Q: What are the two starting sequences?

A: The target is a DUF306 domain-containing protein from Neisseria: MKKALPLLVATLLPACSTSIPPTGLTGVWQVQEVGQISPENLTTIEFESNEHRFYTRGGCNNMFGKYREHKGTLKMFDTITTLKACKSSLMNLDDRLSAAFENTASYQISGQHLEIRNAQGQILIKAIKAADK

The binder is a nanobody, numbered sequentially rather than by an antibody scheme: QVQLAESGGGLVQPGGSLRLSCSASGGTDEIAYMGWYRQAPGKQRELVASIIGSSSGYTNYADSVKGRFTISRDNVEKRVYLEMNNLKPEDTAVYYCNALTFGGNYWGQGTQVTVSS

In silico complex, binder last:
């Protein structure tokens, strides 16, 4: 007559994200937030360093432009866009992205996370590094 | 000014295939985006497929053509192709090439695709 209490070993899930070496701004970022809005669709920004272009898959439309960066400063400008009509939530996301691009002042990368901020230091965009395609 | 020229349209039976081609000429502008739109009689022009000009080469397709149509590009010759397989009567439309460049937004004259027995 002996109680055997099973030892429940709680396995700690390893939360190891596979840290990739910092690649700077160049590459594809999946947008997590624009202001306080989370995209309902796959929304991405690519920064391409050969010609200093950015390429965005937005809510409804694609947006493209130029950028310059220097030691954490960021300006995005000369934006052009496709002209599709979609439901209002997707169009609103495009408007927010366009406004965010016009107000960029800086960026900061921590691991796979990107934050883009305005001149007042407020976060305009949060994104996570996507796999290259 | 960039000029777009489409080719490859025509009359085909249901279940058949066509390959549309679009070439861009006349400019030095970098192309940010190329795509195919279509307009059937009495309908609004709609996106069929598009491809971004960057190295990522992201593509988009209308739901009605996914799995049947494939967009591709040749950056060297500034061409985009639309492989259309398993064509259906509802694919009948004028197909327009579109190029968005950093110097302007351009449209081709269109090429007729007719799917009929």
């Amino acid at each position: 007559m002996k109680k055997a209490l099973p030892l429940l070993v709680a396995t700690l899930l390893p939360a190891c994200s596979t840290s990739i070496p910092p690649t700077g701004l160049t590459g594809v970022w999946q947008v997590q937030e624009v202001g306080q809005i989370s995209p309902e669709n796959l929304t991405t920004i690519e920064f391409e360093s050969n010609e200093h272009r950015f390429y965005t898959r937005g809510g409804c439309n694609n947006m493209f432009g130029k950028y310059r960066e220097h030691k954490g400063t960021l300006k995005m400008f000369d934006t052009i866009t496709t002209l599709k009509a979609c439901k209002s939530s997707l169009m609103n996301l495009d408007d927010r992205l366009s406004a965010a691009f016009e107000n960029t002042a800086s960026y900061q990368i921590s691991g796979q996370h990107l934050e883009i901020r305005n001149a007042q230091g407020q976060i305009l965009i949060k994104a996570i590094k996507a796999a290259d395609k | 000014q960039v000029q777009l020229a489409e080719s490859g349209g025509g009359l085909v039976q249901p279940g058949g295939s066509l390959r549309l081609s679009c070439s861009a000429s006349g400019g030095t502008d970098e192309i940010a985006y190329m795509g195919w739109y279509r307009q059937a009689p009495g309908k609004q022009r709609e996106l069929v497929a598009s491809i971004i000009g960057s190295s990522s080469g992201y593509t988009n397709y209308a739901d009605s053509v996914k799995g049947r149509f494939t967009i591709s590009r040749d950056n060297v010759e500034k061409r985009v192709y639309l492989e259309m397989n398993n064509l259906k009567p509802e694919d009948t439309a004028v197909y327009y090439c579109n190029a968005l460049t950093f110097g302007g937004n351009y449209w081709g004259q269109g090429t007729q695709v007719t799917v009929s027995s």

Q: Where do they meet?

A: Mostly on the target's strands. The binder's CDR2 loop lies against Glu46, Tyr55 and Arg57, while CDR1 and CDR3 cover Arg53, Phe64 and a loop carrying Ile80. All structures and changes in binding here are computed, not measured. Each candidate is compared with the baseline, the best design so far.

Q: Does the binder hold the target more tightly with histidine in place of Ser56?

A: No; predicted binding is much weaker. In CDR2, Ser56 hydrogen-bonds to the target's Glu46. With histidine there is no reliable model of the complex, perhaps because the ring cannot reproduce that bond.

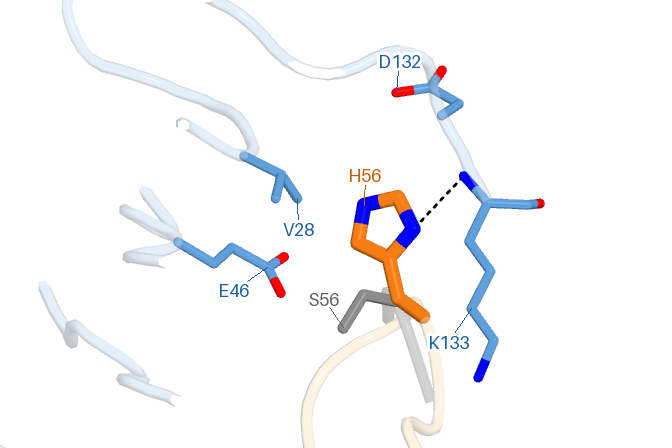
Histidine in place of Ser56 near the target's Val28, Glu46, Asp132 and Lys133, with the old side chain gray, the new one orange and target residues blue. Throughout, dashed lines are the polar contacts of just the one model drawn; only those that persist from model to model count as bonds in the text.

Q: Which way does tryptophan in place of Thr59 shift affinity?

A: Downward; affinity likely drops. The backbone of this CDR2 threonine bonds to the target's Arg57. The candidate cannot be placed with confidence, and that backbone contact alone doesn't explain why.

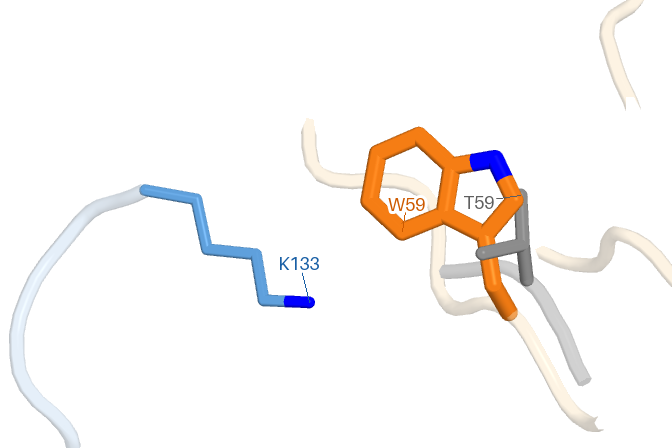
Tryptophan in place of Thr59, with the target's Lys133.

Q: Would you say proline in place of Ser55 pushes affinity up or down?

A: Up, and by a lot, in the prediction. Ser55's hydrogen bond to the target's Glu46 gives way to proline resting against Glu48. The binder's Ser56 gains a backbone bond to Glu46, and its Glu30 no longer sits near the like-charged Glu48. Proline may stiffen CDR2 in a useful shape. This becomes the baseline.

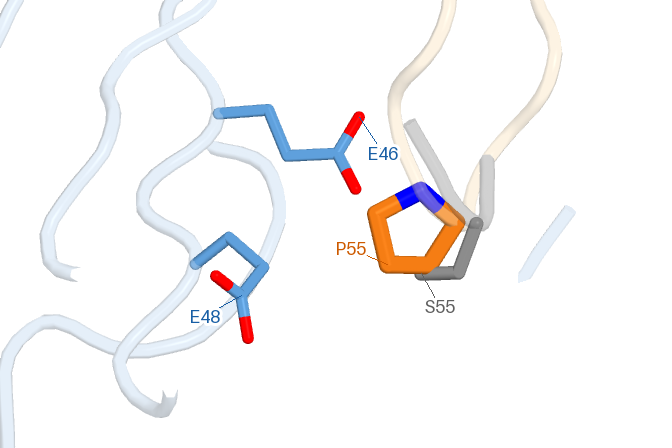
Proline in place of Ser55, with the target's Glu46 and Glu48.

Q: What is the impact of arginine in place of Ser56 together with serine in place of Thr59?

A: Predicted binding strength falls sharply, and no dependable pose emerges. Ser56 now bonds to the target's Glu46 through both backbone and side chain, whereas Thr59 has no lasting contact. Losing Ser56 is the likelier cause, though the pair doesn't isolate it.

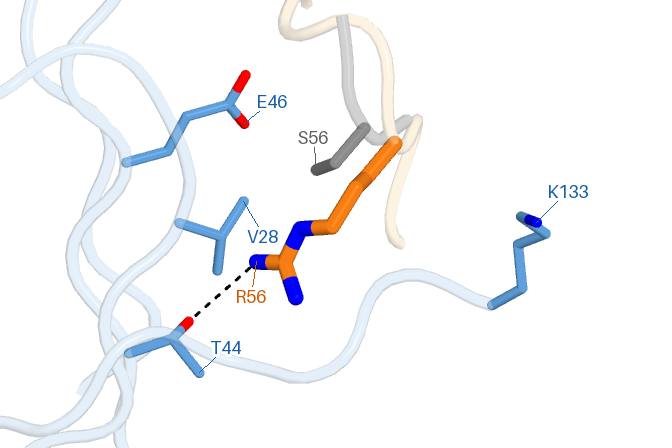
Arginine in place of Ser56, with the target's Val28, Thr44, Glu46 and Lys133.

Q: Is binding impaired by methionine in place of Ser56 plus aspartate in place of Phe102?

A: Yes, severely, by prediction, and the pose is uncertain. Methionine cannot replace the serine hydroxyl's bond to the target's Glu46. Aspartate puts a charge where the CDR3 phenylalanine lies against the target's Arg53, Phe64, Gly65 and Ile80. Either could be responsible.

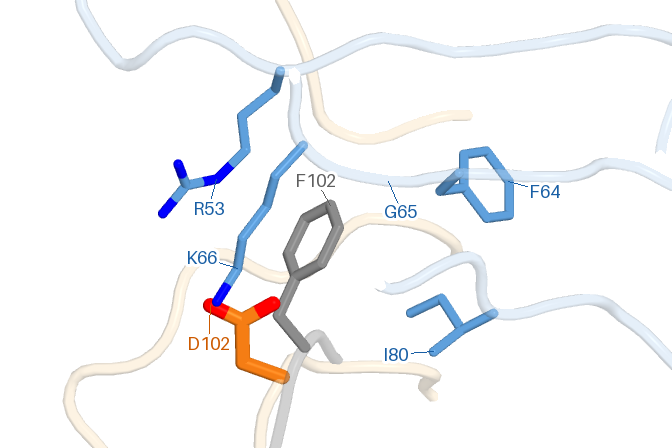
Aspartate in place of Phe102, laid onto the baseline's pose, with the target's Arg53, Phe64, Gly65, Lys66 and Ile80.

Q: Is binding worse or better with threonine in place of Ser54 and tryptophan in place of Tyr58?

A: Far worse, as modelled. Threonine keeps serine's contacts with the target's Glu46 and Tyr55. Tryptophan leaves the target's Arg57, keeps Lys133 and reaches Val28, Thr44 and Ala130. Meanwhile the binder's Ile52 loses Phe64 and its Pro55 loses Glu48, suggesting that the added bulk displaces CDR2.

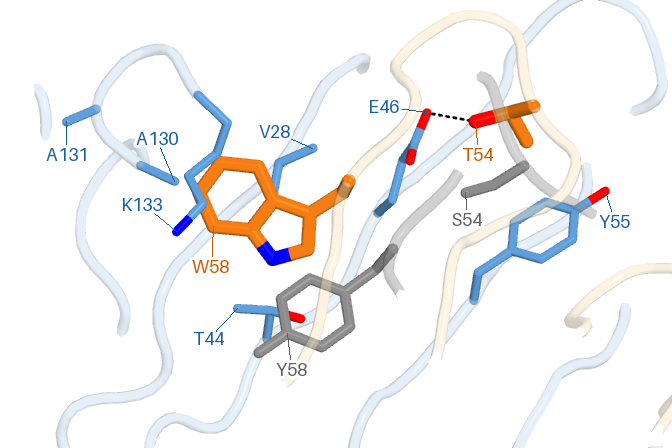
Tryptophan in place of Tyr58 and threonine in place of Ser54, with the target's Val28, Thr44, Glu46, Tyr55 and Lys133.

Q: Does serine in place of Gly53, with glutamine in place of Leu100, give a tighter binder?

A: No; binding is expected to be much weaker. Gly53 only grazes the target's Tyr55, and serine finds no lasting partner. In CDR3, Leu100 touches the target's Phe64, Ile80, Thr81 and Thr82; glutamine bonds to Asn62 but loses Ile80 and Thr81. A polar group may suit this greasy patch poorly, though neither substitution is isolated.

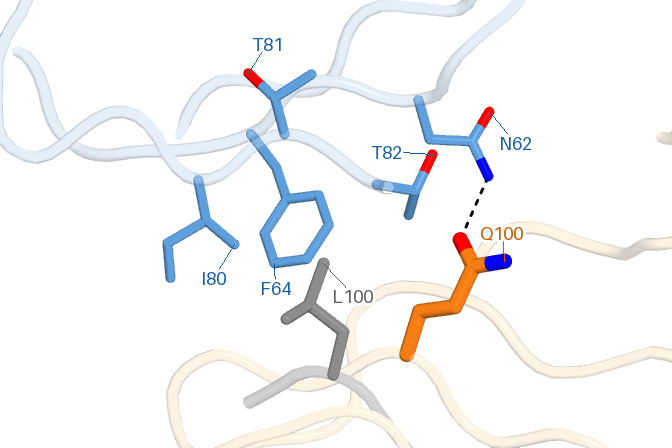
Glutamine in place of Leu100, with the target's Asn62, Phe64, Ile80, Thr81 and Thr82.

Q: In which direction do leucine in place of Ala32 and phenylalanine in place of Tyr58 move affinity?

A: Upward; affinity likely rises. In CDR1, alanine reaches only the target's Phe64, while leucine spans Tyr55, Phe64 and Ile80. Phenylalanine keeps the target's Arg57 and trades Lys133 for Val28. Fuller hydrophobic packing plausibly outweighs a lost salt bridge between the binder's Glu30 and the target's Arg53. The credit belongs to the pair, and both carry into the baseline.

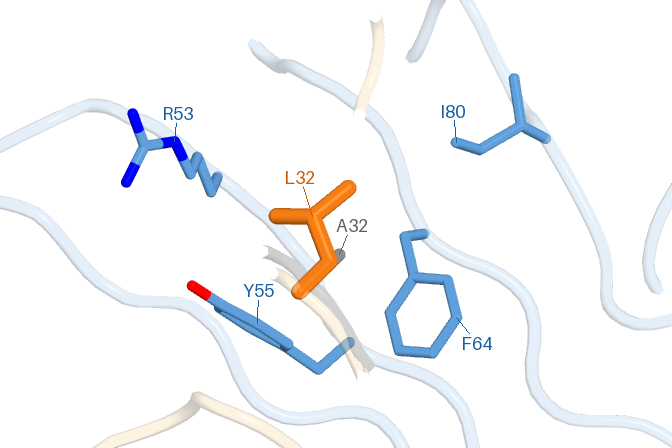
Leucine in place of Ala32, with the target's Arg53, Tyr55, Phe64 and Ile80.

Q: What is your view of histidine in place of Ser54: affinity up or down?

A: Down steeply, the prediction says. Ser54 bonds to the target's Glu46 while tucked against Tyr55. Histidine yields no trustworthy pose, possibly because the space is too tight for a ring.

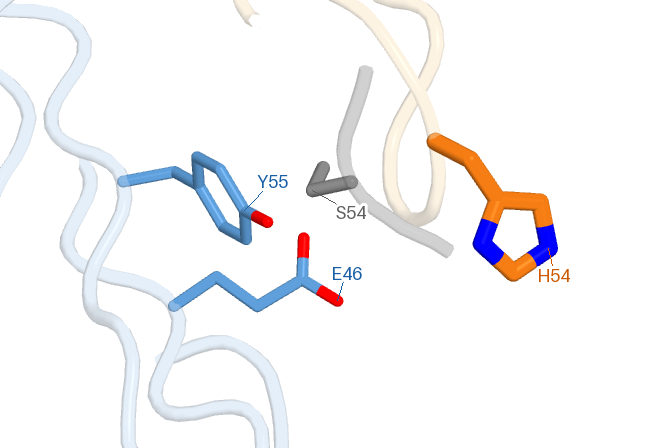
Histidine in place of Ser54, with the target's Glu46 and Tyr55.

Q: How does phenylalanine in place of Leu32 affect binding strength?

A: Computed binding strength decreases greatly, and the placement is uncertain. Leucine nestles among the target's Tyr55, Phe64 and Ile80, where a rigid, wider ring may fit badly.

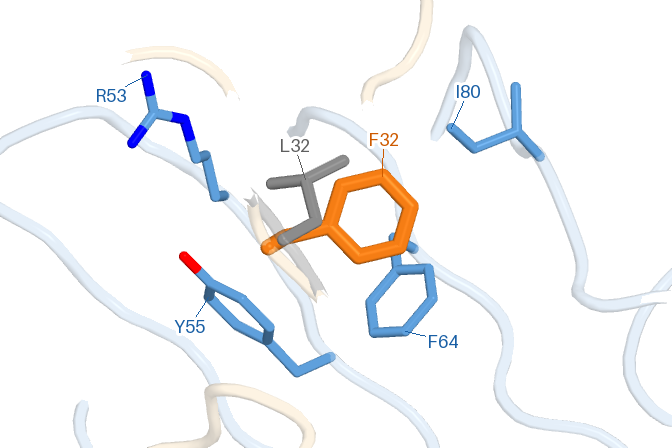
Phenylalanine in place of Leu32, laid onto the baseline's pose, with the target's Arg53, Tyr55, Phe64 and Ile80.

Q: Does binding suffer with phenylalanine in place of Leu32 if there is also leucine in place of Tyr33?

A: Yes, it is predicted to suffer badly. Here phenylalanine does settle, keeping leucine's partners and adding the target's Arg53. But Tyr33 touches the target's Asn62, Phe64 and Thr82, and its replacement keeps only Phe64. Shrinking the neighbour does not rescue the ring.

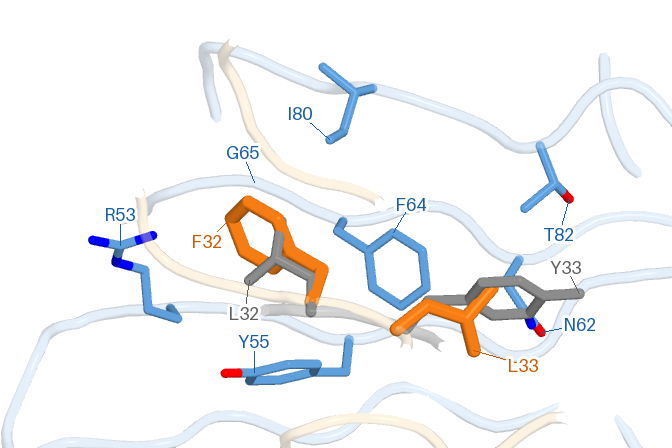
Phenylalanine in place of Leu32 and leucine in place of Tyr33, with target residues including Arg53, Asn62, Phe64 and Thr82.

Q: Is binding better or worse with glutamate in place of Leu100?

A: Much worse in the model, with no convincing pose. Leucine covers the target's Phe64 and Ile80, and burying a charge against them is probably costly.

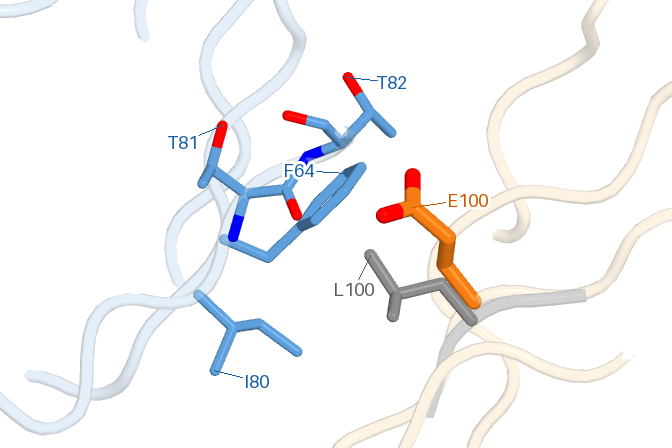
Glutamate in place of Leu100, laid onto the baseline's pose, with the target's Phe64, Ile80, Thr81 and Thr82.

Q: Does proline in place of Ile52 tighten binding?

A: No; predicted binding is far weaker. Ile52, at the start of CDR2, leans on the target's Phe64. The candidate has no well-defined pose; proline may both remove that packing and distort the backbone.

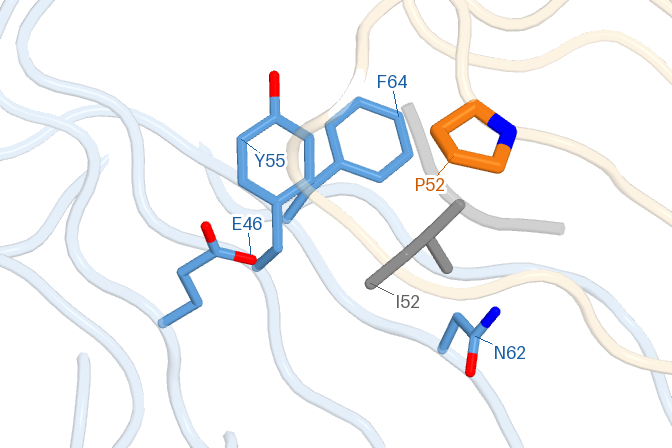
Proline in place of Ile52, with the target's Glu46, Tyr55, Asn62 and Phe64.

Q: Which way does affinity go with proline in place of Leu100?

A: Downward; it likely drops a long way. Leucine's contacts with the target's Phe64 and Ile80 vanish, and proline makes no stable ones. The binder's Leu32 also slips off Tyr55 and Ile80. As with glutamine and glutamate, the patch seems to lose its hydrophobic cover.

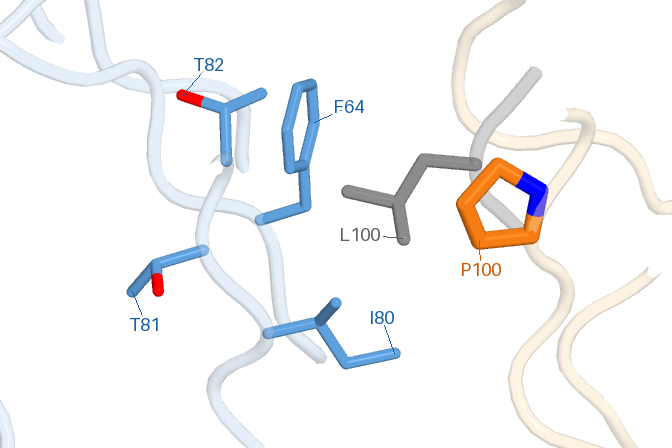
Proline in place of Leu100, with the target's Phe64, Ile80, Thr81 and Thr82.

Q: Do you expect methionine in place of Gly53 to raise or lower affinity?

A: The prediction is a rise. Like glycine, methionine only brushes the target's Tyr55, so direct contact doesn't explain it. The effect may be indirect: the binder's Ile52 gains the target's Tyr55 and Arg57, and the backbone of its Asp29 bonds to the target's Arg53. Methionine joins the baseline.

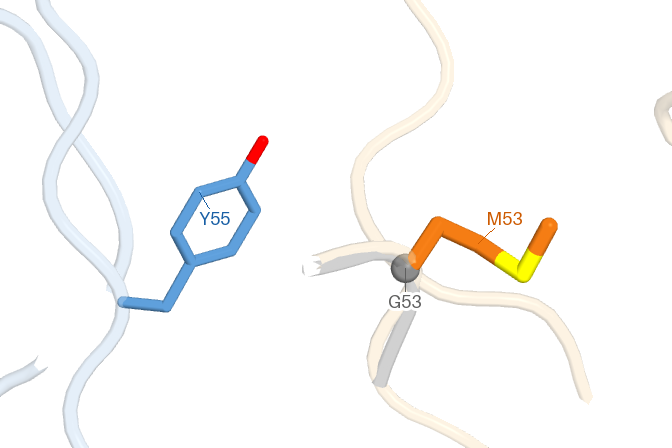
Methionine in place of Gly53, with the target's Tyr55.

Q: What do threonine in place of Ile31 and tyrosine in place of Pro55 do to binding strength?

A: Modelled binding strength decreases. Ile31 in CDR1 skims the target's Arg53, and threonine has no regular contact. Tyrosine exchanges proline's packing on the target's Glu48 for backbone bonds to Glu46 and Glu48, while the binder's Asp29 loses its bond. Lost loop stiffness may contribute, but the substitutions cannot be separated.

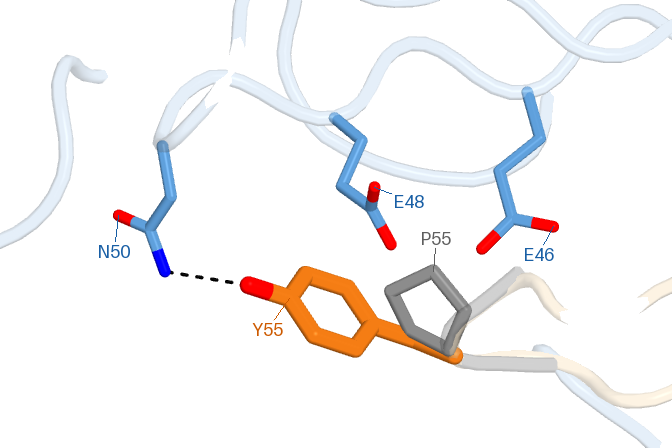
Tyrosine in place of Pro55, with the target's Glu46, Glu48 and Asn50.

Q: Is binding impaired by tyrosine in place of Phe102?

A: Yes, in the prediction. Phenylalanine lies on the target's Arg53, Gly65 and Lys66. Tyrosine shifts to Lys66, Asp78 and Ile80, bonding to the Asp78 backbone. The binder's Asp29 and Leu32 each lose a contact, so the hydroxyl may draw the ring out of a better seat.

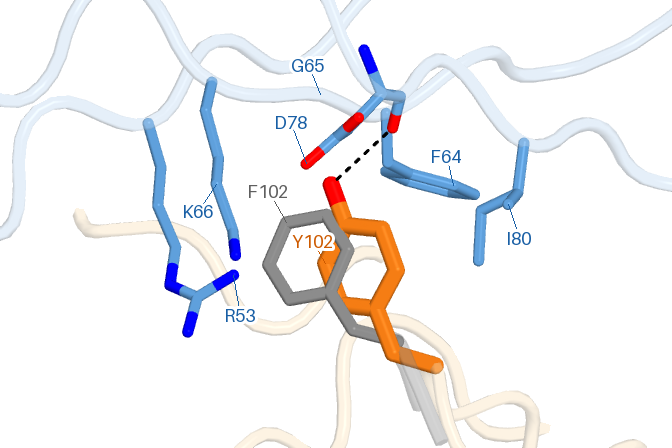
Tyrosine in place of Phe102, with the target's Arg53, Gly65, Lys66, Asp78 and Ile80.

Q: Is binding worse or better with asparagine in place of Ser56?

A: Neither; predicted binding is essentially unchanged. Asparagine preserves both bonds to the target's Glu46, adds one to the Lys133 backbone, and touches Val28 and Asp132. A compact polar group that holds Glu46 seems sufficient, and the baseline keeps serine.

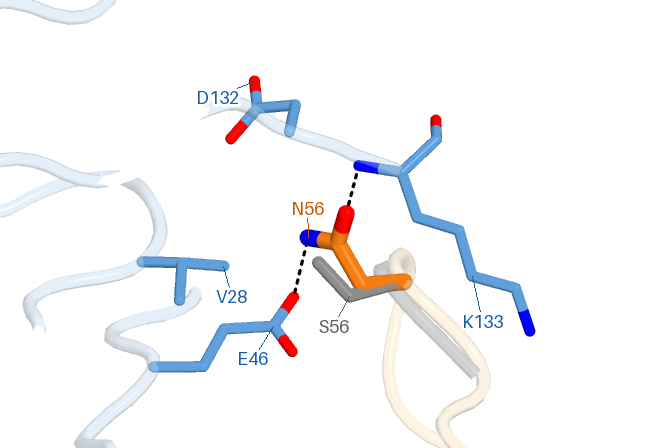
Asparagine in place of Ser56, with the target's Val28, Glu46, Asp132 and Lys133.

Q: Which design is best overall?

A: The one carrying Leu32, Met53, Pro55 and Phe58. It is predicted to bind far better than the start, with a confidently modelled interface: QVQLAESGGGLVQPGGSLRLSCSASGGTDEILYMGWYRQAPGKQRELVASIIMSPSGFTNYADSVKGRFTISRDNVEKRVYLEMNNLKPEDTAVYYCNALTFGGNYWGQGTQVTVSS

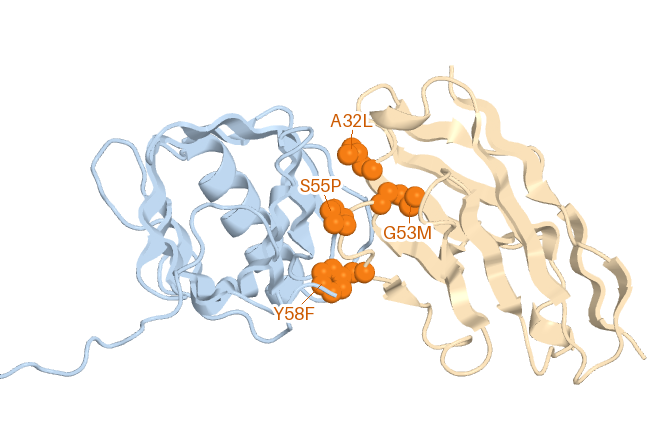
The final complex, with the target pale blue, the binder pale orange and side chains that differ from the start as orange spheres.

Q: What does this target want from a binder?

A: The predictions favor well-fitted hydrophobic side chains over the target's Tyr55, Phe64 and Ile80, supplied by the binder's Leu32, Tyr33, Ile52 and Leu100. Two phenylalanines flank them: Phe102 on the target's Arg53, Gly65 and Lys66, and Phe58 on its Val28 and Arg57. The target's Glu46 is best met by small hydrogen-bonding side chains, serine at binder position 54 and serine or asparagine at 56, with proline between them and methionine at 53.

They disfavor rings at binder positions 32 and 54, bulky residues at 56, tryptophan at 59, charge at 100, proline at 52 or 100, and an added hydroxyl at 102. Extra contacts appear to be worth little when they unsettle those already in place.